# Editing a nanobody against a DUF302 protein

The target was a DUF302 domain-containing protein from Fusibacter.

Target sequence: MNVNYKIQSHKSFEDTIEDLVESLKEQQFGVLWTFDLKGKLVEKGLDYDRQYTILEVCNPKQALDVLNTNHEAGFFLPCKIIVYEDHGDIYVGMPRPTSLIGLLGDSALISAAETVESSLKTAILKSCEVFNEKDLKHQ

Starting nanobody, numbered sequentially along the chain: EVQLVESGGGQVETGGSLRLSCQASGSILSEIDIAWFRQRPGKEREFVATIDGESGITTYGSSVKGRFTISRDNAKSTVYLQMNSLKPEDTAVYYCYAYEDNVQSWGQGTQVTVSS

Folding the sequences together gives this model.
Amino acid sequence: MNVNYKIQSHKSFEDTIEDLVESLKEQQFGVLWTFDLKGKLVEKGLDYDRQYTILEVCNPKQALDVLNTNHEAGFFLPCKIIVYEDHGDIYVGMPRPTSLIGLLGDSALISAAETVESSLKTAILKSCEVFNEKDLKHQ
Amino acid sequence: EVQLVESGGGQVETGGSLRLSCQASGSILSEIDIAWFRQRPGKEREFVATIDGESGITTYGSSVKGRFTISRDNAKSTVYLQMNSLKPEDTAVYYCYAYEDNVQSWGQGTQVTVSS
């Protein structure tokens, strides 16, 4: 069971976030909160030298639908997406909404979670440069 | 792990139709996400369509929505892209893409040329 969905971006950290916000908007997801985790850790005097940003995102209509079905869906709202650097590479990832909703055991939420997950996967995939010129030439 | 082979590209007149195929091996289609991307001359690779492995939900890029349809045949391990009402702007190399458990795979691409 893979809890997450994660795509390597071949864009800069900043361009990845910019394109992610735009792709989310195209999928009717607004960014409610952006948290610069690296910046916060450094502000607190901790030694962390990799880019790491957390976005919390929401489609209000979909959020209303899941809450009308089961109020405890709120444990997993708003949806969370991370953008981070690892060994010089940039990644965009999220816990899969279908994995999270599975923890509630409420089969009435499965279809809604699948819809949210499909939209977020599309936004993440579109925001990342999944093509690398070097990789294509080797293929 | 997943290996992808595209086929079905070619030349077609404006307004015509073409169906691309992407045969996947090394996994079960209901467990992998498949997408089509394209690279138009002088442009970056762009998203065209995707089909979610588990749910089967499809999503399209705005420039192709209503004209293109992604579908799959799990028994043949094949994903299709039906392209209708083709325009010269659809001229590109079309790539099949697979995602399974944080592993990404690309096909080699198939050329589609839409003449005026």

All structures, and all verdicts on whether binding rose, fell or held, were computed rather than measured.

## Design 1

The starting nanobody, the first parent, received three edits: threonine 50 to alanine, serine 55 to aspartate and tyrosine 99 to phenylalanine. Predicted affinity decreased sharply, and no reliable pose emerged. In the parent, Tyr99 of CDR3 lay against the target's Tyr5 and Ile7 and hydrogen-bonded to its Lys6 backbone. Ser55 of CDR2 touched target Glu114, which might have repelled an aspartate.

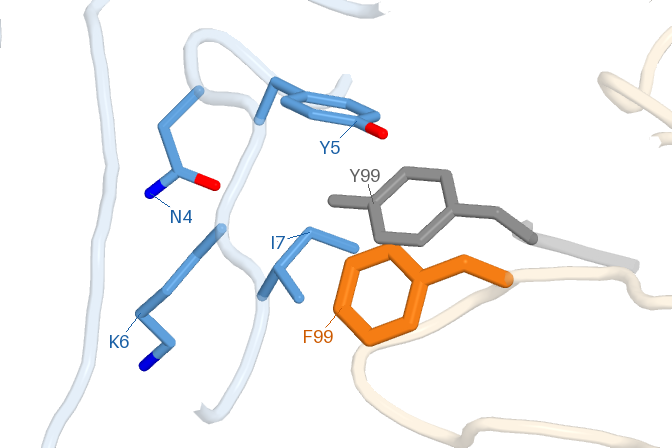
Tyrosine 99 (gray) to phenylalanine (orange), overlaid on the parent's pose, with target Asn4 through Ile7 (blue). Here and below, any dashes link polar atoms that lie close in one sampled model; a bond that most other predictions lack is treated as absent in the text.

## Design 2

Aspartate 52 to proline, serine 55 to leucine and aspartate 101 to asparagine made predicted binding much weaker. The binder could not be placed confidently. Its Asp52 had formed a salt bridge with Lys121 on a target helix; proline lacked that charge and may also have distorted CDR2.

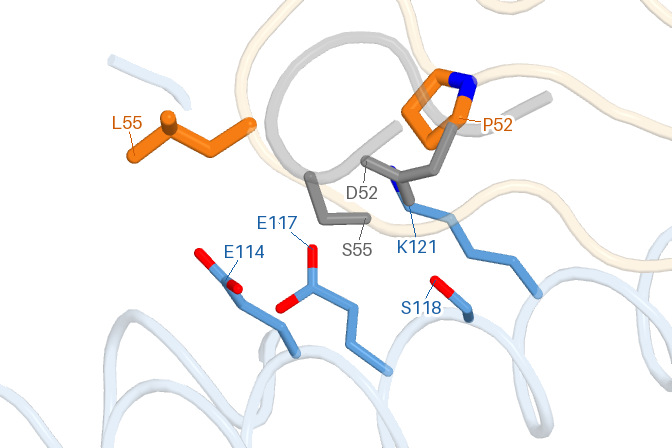
Aspartate 52 to proline and serine 55 to leucine, with target Glu114, Glu117 and Lys121.

## Design 3

With threonine 50 to aspartate, tyrosine 99 to tryptophan and asparagine 102 to histidine, predicted affinity fell steeply. The pose was uncertain. The parent's Tyr99 and Asn102 had both hydrogen-bonded to the backbone of target Lys6, and larger replacements may have fitted that strand poorly.

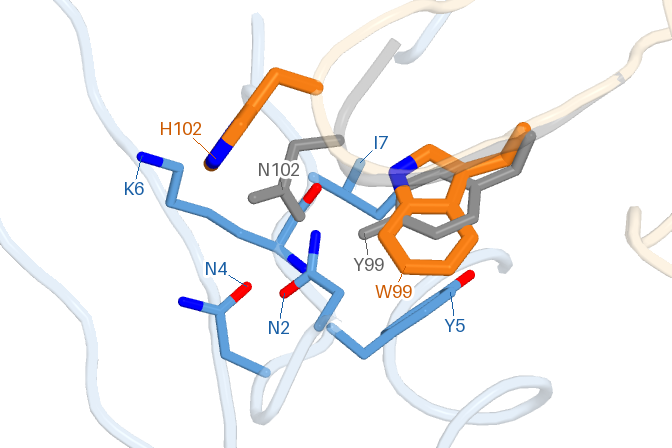
Tyrosine 99 to tryptophan and asparagine 102 to histidine, overlaid on the parent's pose, with target Asn4 through Ile7.

## Design 4

This design combined aspartate 33 to asparagine, isoleucine 57 to glutamine and tyrosine 99 to arginine. Predicted binding was far weaker, with no dependable pose. The edits neutralized Asp33, the CDR1 salt-bridge partner of target Lys121, and put a polar group where Ile57 had rested against target Glu114 and Ser118.

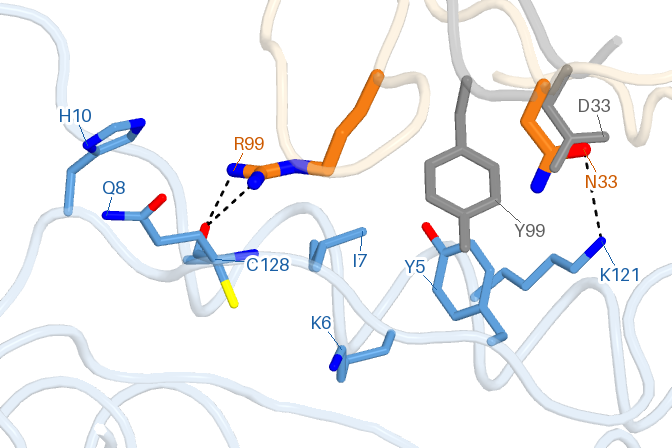
Tyrosine 99 to arginine and aspartate 33 to asparagine, with target Tyr5, Ile7 and Lys121.

## Design 5

Predicted affinity, after glutamate 54 to aspartate, tyrosine 97 to phenylalanine and tyrosine 99 to glutamate, decreased. The salt bridge to target Arg96 passed from binder position 54 to Glu99, which lacked the tyrosine's contacts with target Lys6 and Ile7. Phe97 still met target Leu125, but both it and binder Trp106 lost target Val130. Reduced nonpolar packing was a plausible cost.

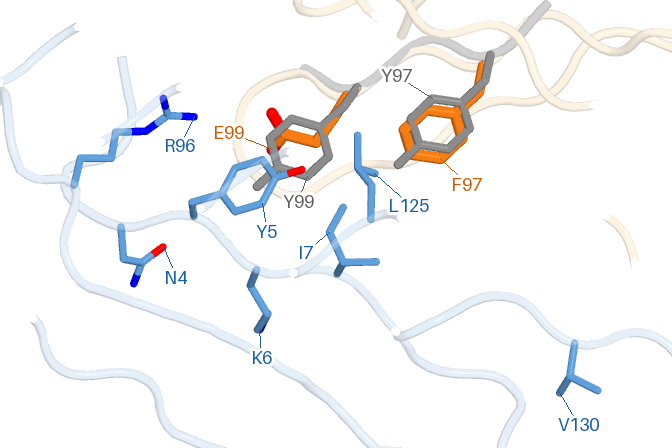
Tyrosine 99 to glutamate and tyrosine 97 to phenylalanine, with target Tyr5, Arg96, Leu125 and Val130.

## Design 6

Aspartate 33 to leucine, threonine 50 to valine and tyrosine 99 to arginine greatly weakened predicted binding. No trustworthy pose was found. Leucine could not reproduce the binder's salt bridge to target Lys121, although arginine 99, shared with design 4, was an equally reasonable suspect.

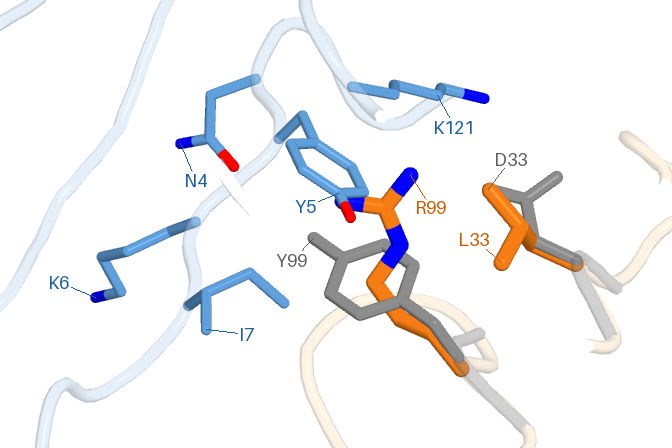
Tyrosine 99 to arginine and aspartate 33 to leucine, overlaid on the parent's pose, with target Tyr5, Ile7 and Lys121.

## Design 7

The edits were glutamate 31 to aspartate, tyrosine 99 to asparagine and glutamate 100 to arginine. Predicted affinity increased, and this design became the parent. Asn99 only grazed target Tyr5 and Ile7, while binder positions 31 and 100 made no consistent contact before or after. Elsewhere, binder Asn102 settled against target Tyr5, Asp101 gained a backbone hydrogen bond to target Asn2, and Tyr95 reached target Leu136. CDR3 may have seated better along the strand, but no edit could be credited alone.

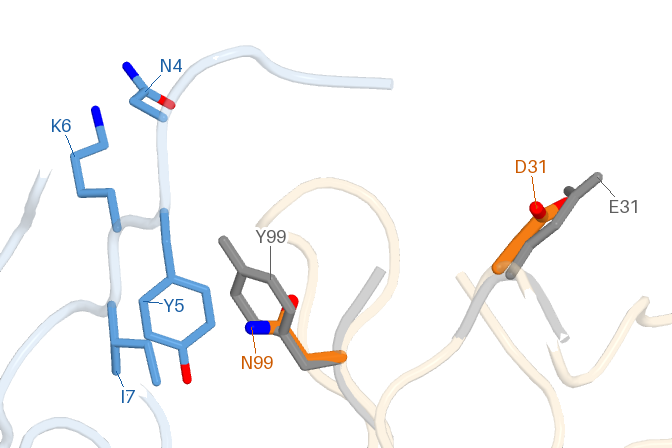
Tyrosine 99 to asparagine and glutamate 31 to aspartate, with target Asn4 through Ile7.

## Design 8

Glutamate 54 to aspartate and serine 55 to threonine gave weaker predicted binding than the new parent. Both positions kept their target partners, Arg96 and Glu114 respectively, so local contacts did not explain the decline. Farther away, binder Tyr95 lost target Leu136.

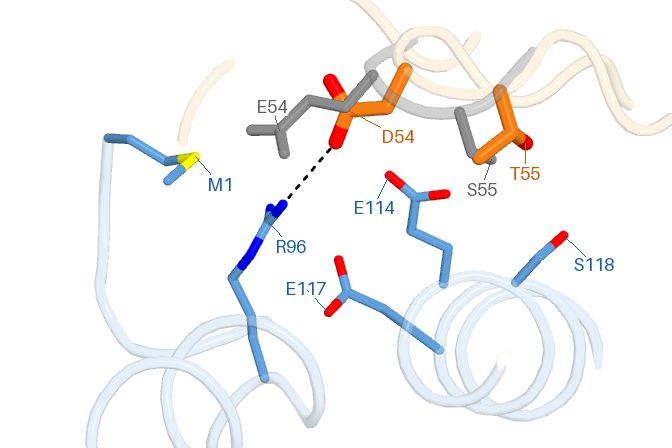
Glutamate 54 to aspartate and serine 55 to threonine, with target Arg96 and Glu114.

## Design 9

After alanine 35 to valine, serine 55 to proline and isoleucine 57 to leucine, predicted affinity decreased markedly. Pro55 still touched target Glu114, but Leu57 lacked isoleucine's contact with target Thr115. Despite gains elsewhere, binder Phe37 lost target Leu125 and Glu54 lost its bridge to target Arg96. Altered side-chain shapes may have disturbed neighboring contacts.

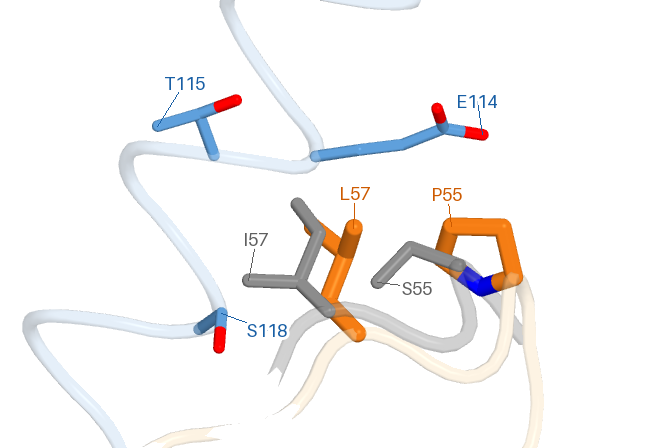
Isoleucine 57 to leucine and serine 55 to proline, with target Glu114, Thr115 and Ser118.

## Design 10

Aspartate 52 to tryptophan, serine 55 to tyrosine and asparagine 99 to threonine left predicted binding much weaker. The new aromatic residues hydrogen-bonded to the target helix, Trp52 to its Thr122 and Tyr55 to its Glu117. However, position 52 lost its salt bridge to target Lys121, the pose shifted, and binder Asp101 lost its bond to target Asn2. The new contacts apparently could not compensate.

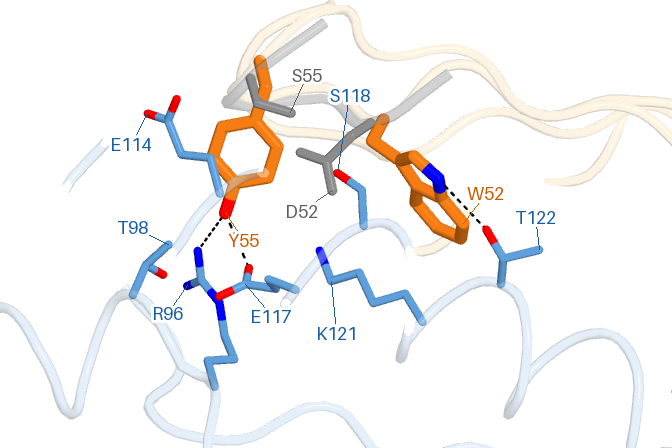
Aspartate 52 to tryptophan and serine 55 to tyrosine, with target Glu117, Lys121 and Thr122.

## Design 11

Pairing aspartate 33 to tryptophan with aspartate 101 to threonine brought a large decrease in predicted affinity. The binder's placement was unresolved. A bulky neutral ring replaced an acid facing target Lys121, and the second edit may have disrupted hydrogen bonds to target Met1 and Asn2.

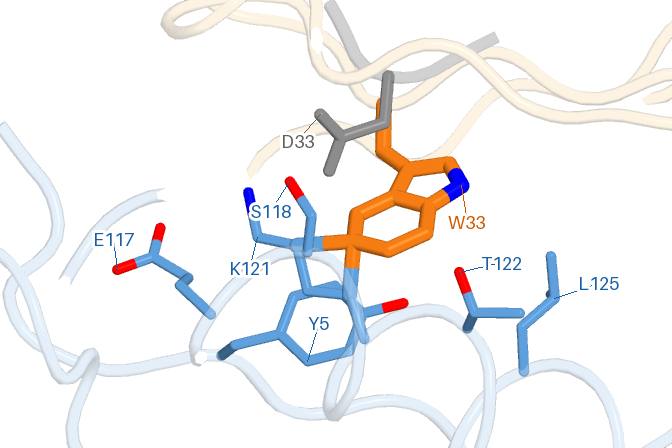
Aspartate 33 to tryptophan, with target Lys121, Thr122 and Leu125.

## Design 12

This design carried aspartate 52 to glutamate, glutamate 54 to lysine and asparagine 102 to aspartate. Predicted binding was far weaker. Glu52 retained the bridge to target Lys121, whereas Lys54 lost the one to target Arg96. Asp102 kept target Lys6 and gained Asn2, but gave up the target's Asn4 and Tyr5, suggesting that this strand preferred a neutral amide.

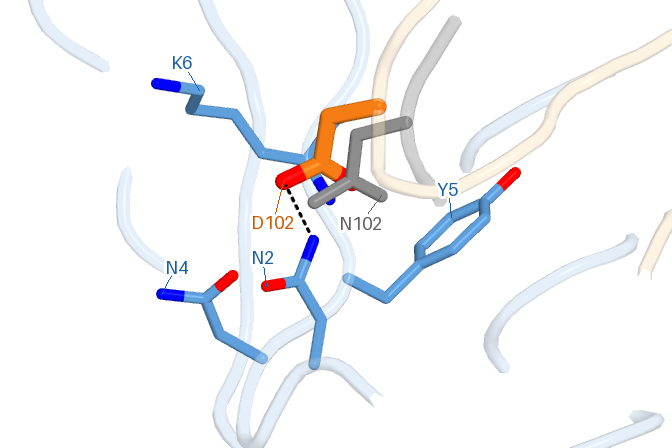
Asparagine 102 to aspartate, with target Asn2, Asn4, Tyr5 and Lys6.

## Design 13

With tyrosine 97 to glutamate, asparagine 99 to phenylalanine and aspartate 101 to glutamate, predicted affinity dropped sharply. No convincing pose remained. The parent's Tyr97 had covered target Leu125, a nonpolar surface probably ill suited to a carboxylate.

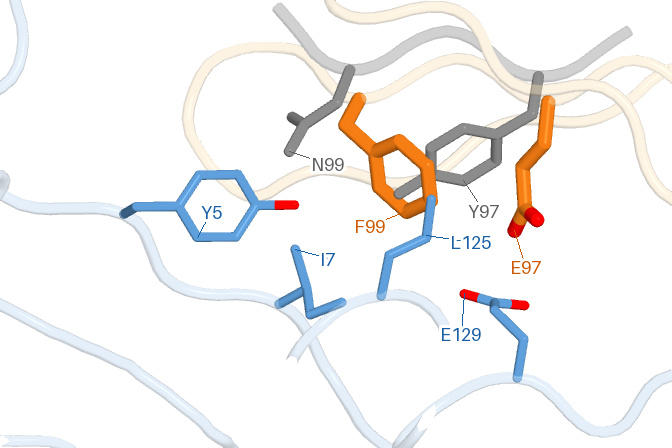
Tyrosine 97 to glutamate and asparagine 99 to phenylalanine, with target Tyr5, Ile7 and Leu125.

## Design 14

Serine 55 to isoleucine and tyrosine 97 to methionine decreased predicted affinity substantially. Ile55 stayed against target Glu114, but Met97 scarcely reached target Leu125, and binder Tyr95 lost target Leu136. A flexible chain may have been a poor substitute for a broad ring.

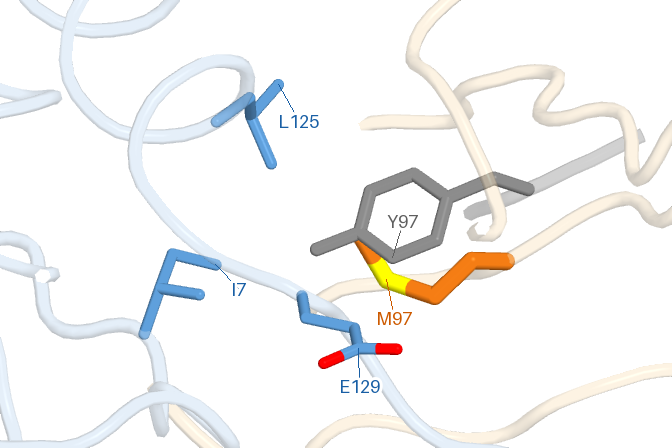
Tyrosine 97 to methionine, with target Ile7, Leu125 and Glu129.

## Design 15

The edits were aspartate 52 to serine, tyrosine 97 to aspartate and asparagine 99 to glutamine. Much weaker predicted binding followed, without a reliable pose. Removing a charged partner of target Lys121 and placing an acid near target Leu125 could each have contributed.

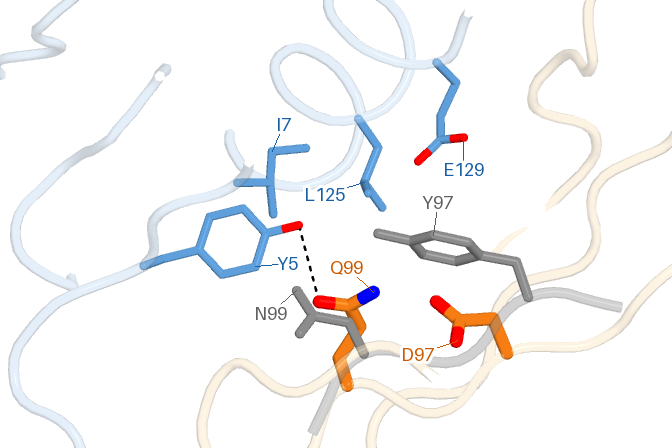
Asparagine 99 to glutamine and tyrosine 97 to aspartate, with target Tyr5, Ile7 and Leu125.

## Design 16

Isoleucine 28 to proline, glutamate 54 to arginine and glutamine 104 to glutamate made predicted binding stronger, and all three passed into the new parent. Position 54 exchanged its bridge to target Arg96 for packing against target Met1. Glu104 pressed more closely on target Ile7, though near the like charge of target Glu129, while position 28 remained without steady contact. Binder Asp101 gained a hydrogen bond to the target's Asn2 backbone, and contacts from Arg45 to target Phe131 and Tyr95 to target Leu136 disappeared. Gains near the target's amino terminus perhaps outweighed the losses.

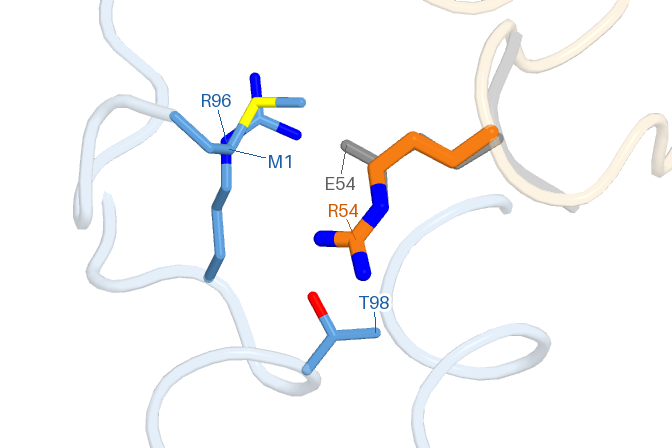
Glutamate 54 to arginine, with target Met1, Arg96 and Thr98.

## Design 17

After aspartate 52 to tryptophan, isoleucine 57 to histidine and asparagine 99 to phenylalanine, predicted affinity fell far below the parent's. The complex could not be modelled confidently. Tryptophan could not form a salt bridge with target Lys121, and histidine may have spoiled packing against target Glu114 and Ser118.

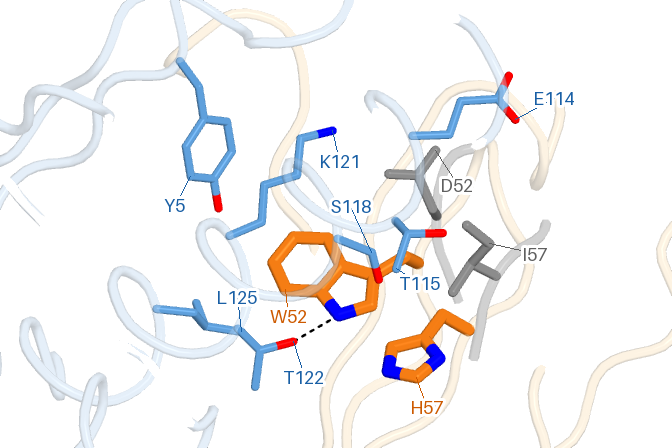
Aspartate 52 to tryptophan and isoleucine 57 to histidine, with target Glu114, Ser118 and Lys121.

## Design 18

With isoleucine 34 to methionine and aspartate 101 to asparagine, predicted affinity increased, and both edits were kept. Neither residue at binder position 34 touched the target consistently. Asn101 merely brushed target Asn2, losing the hydrogen bond there, and binder Asn102 lost one to the target's Asn4 backbone. The contacts did not explain the improvement.

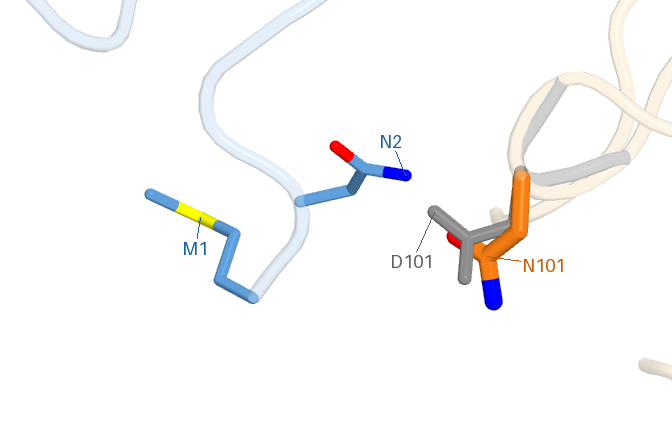
Aspartate 101 to asparagine, with target Met1 and Asn2.

## What the predictions favored

Design 18 was the best overall, with far stronger predicted binding than the start and a confidently modelled interface. It accumulated the edits of designs 7, 16 and 18.

Final sequence: EVQLVESGGGQVETGGSLRLSCQASGSPLSDIDMAWFRQRPGKEREFVATIDGRSGITTYGSSVKGRFTISRDNAKSTVYLQMNSLKPEDTAVYYCYANRNNVESWGQGTQVTVSS

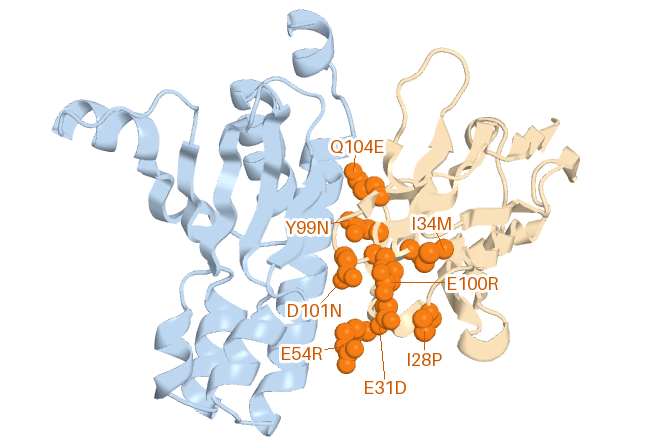
The final complex, with the target pale blue, the binder pale orange and side chains differing from the start as orange spheres.

Because edits always came in groups, preferences at single positions remained inferences. Against the target helix, the predictions favored binder aspartates at 33 and 52 to pair with target Lys121, a small serine at 55, isoleucine at 57, and an aromatic tyrosine at 97 over target Leu125. The unedited framework added packing, notably Phe37 against target Leu125 and Val130 and Phe47 against target Thr122 and Lys126, while Arg45 formed a salt bridge with target Glu129.

Along the target strand, they favored a neutral amide at binder position 102, hydrogen-bonding to target Asn4 and Lys6, alongside a compact asparagine at 99 and Glu104 against target Ile7. Binder positions 54 and 101 could give up their negative charges. The predictions argued against removing either acid facing target Lys121, enlarging binder residue 52 or 55, and replacing the ring of binder Tyr97 with an acidic or flexible side chain.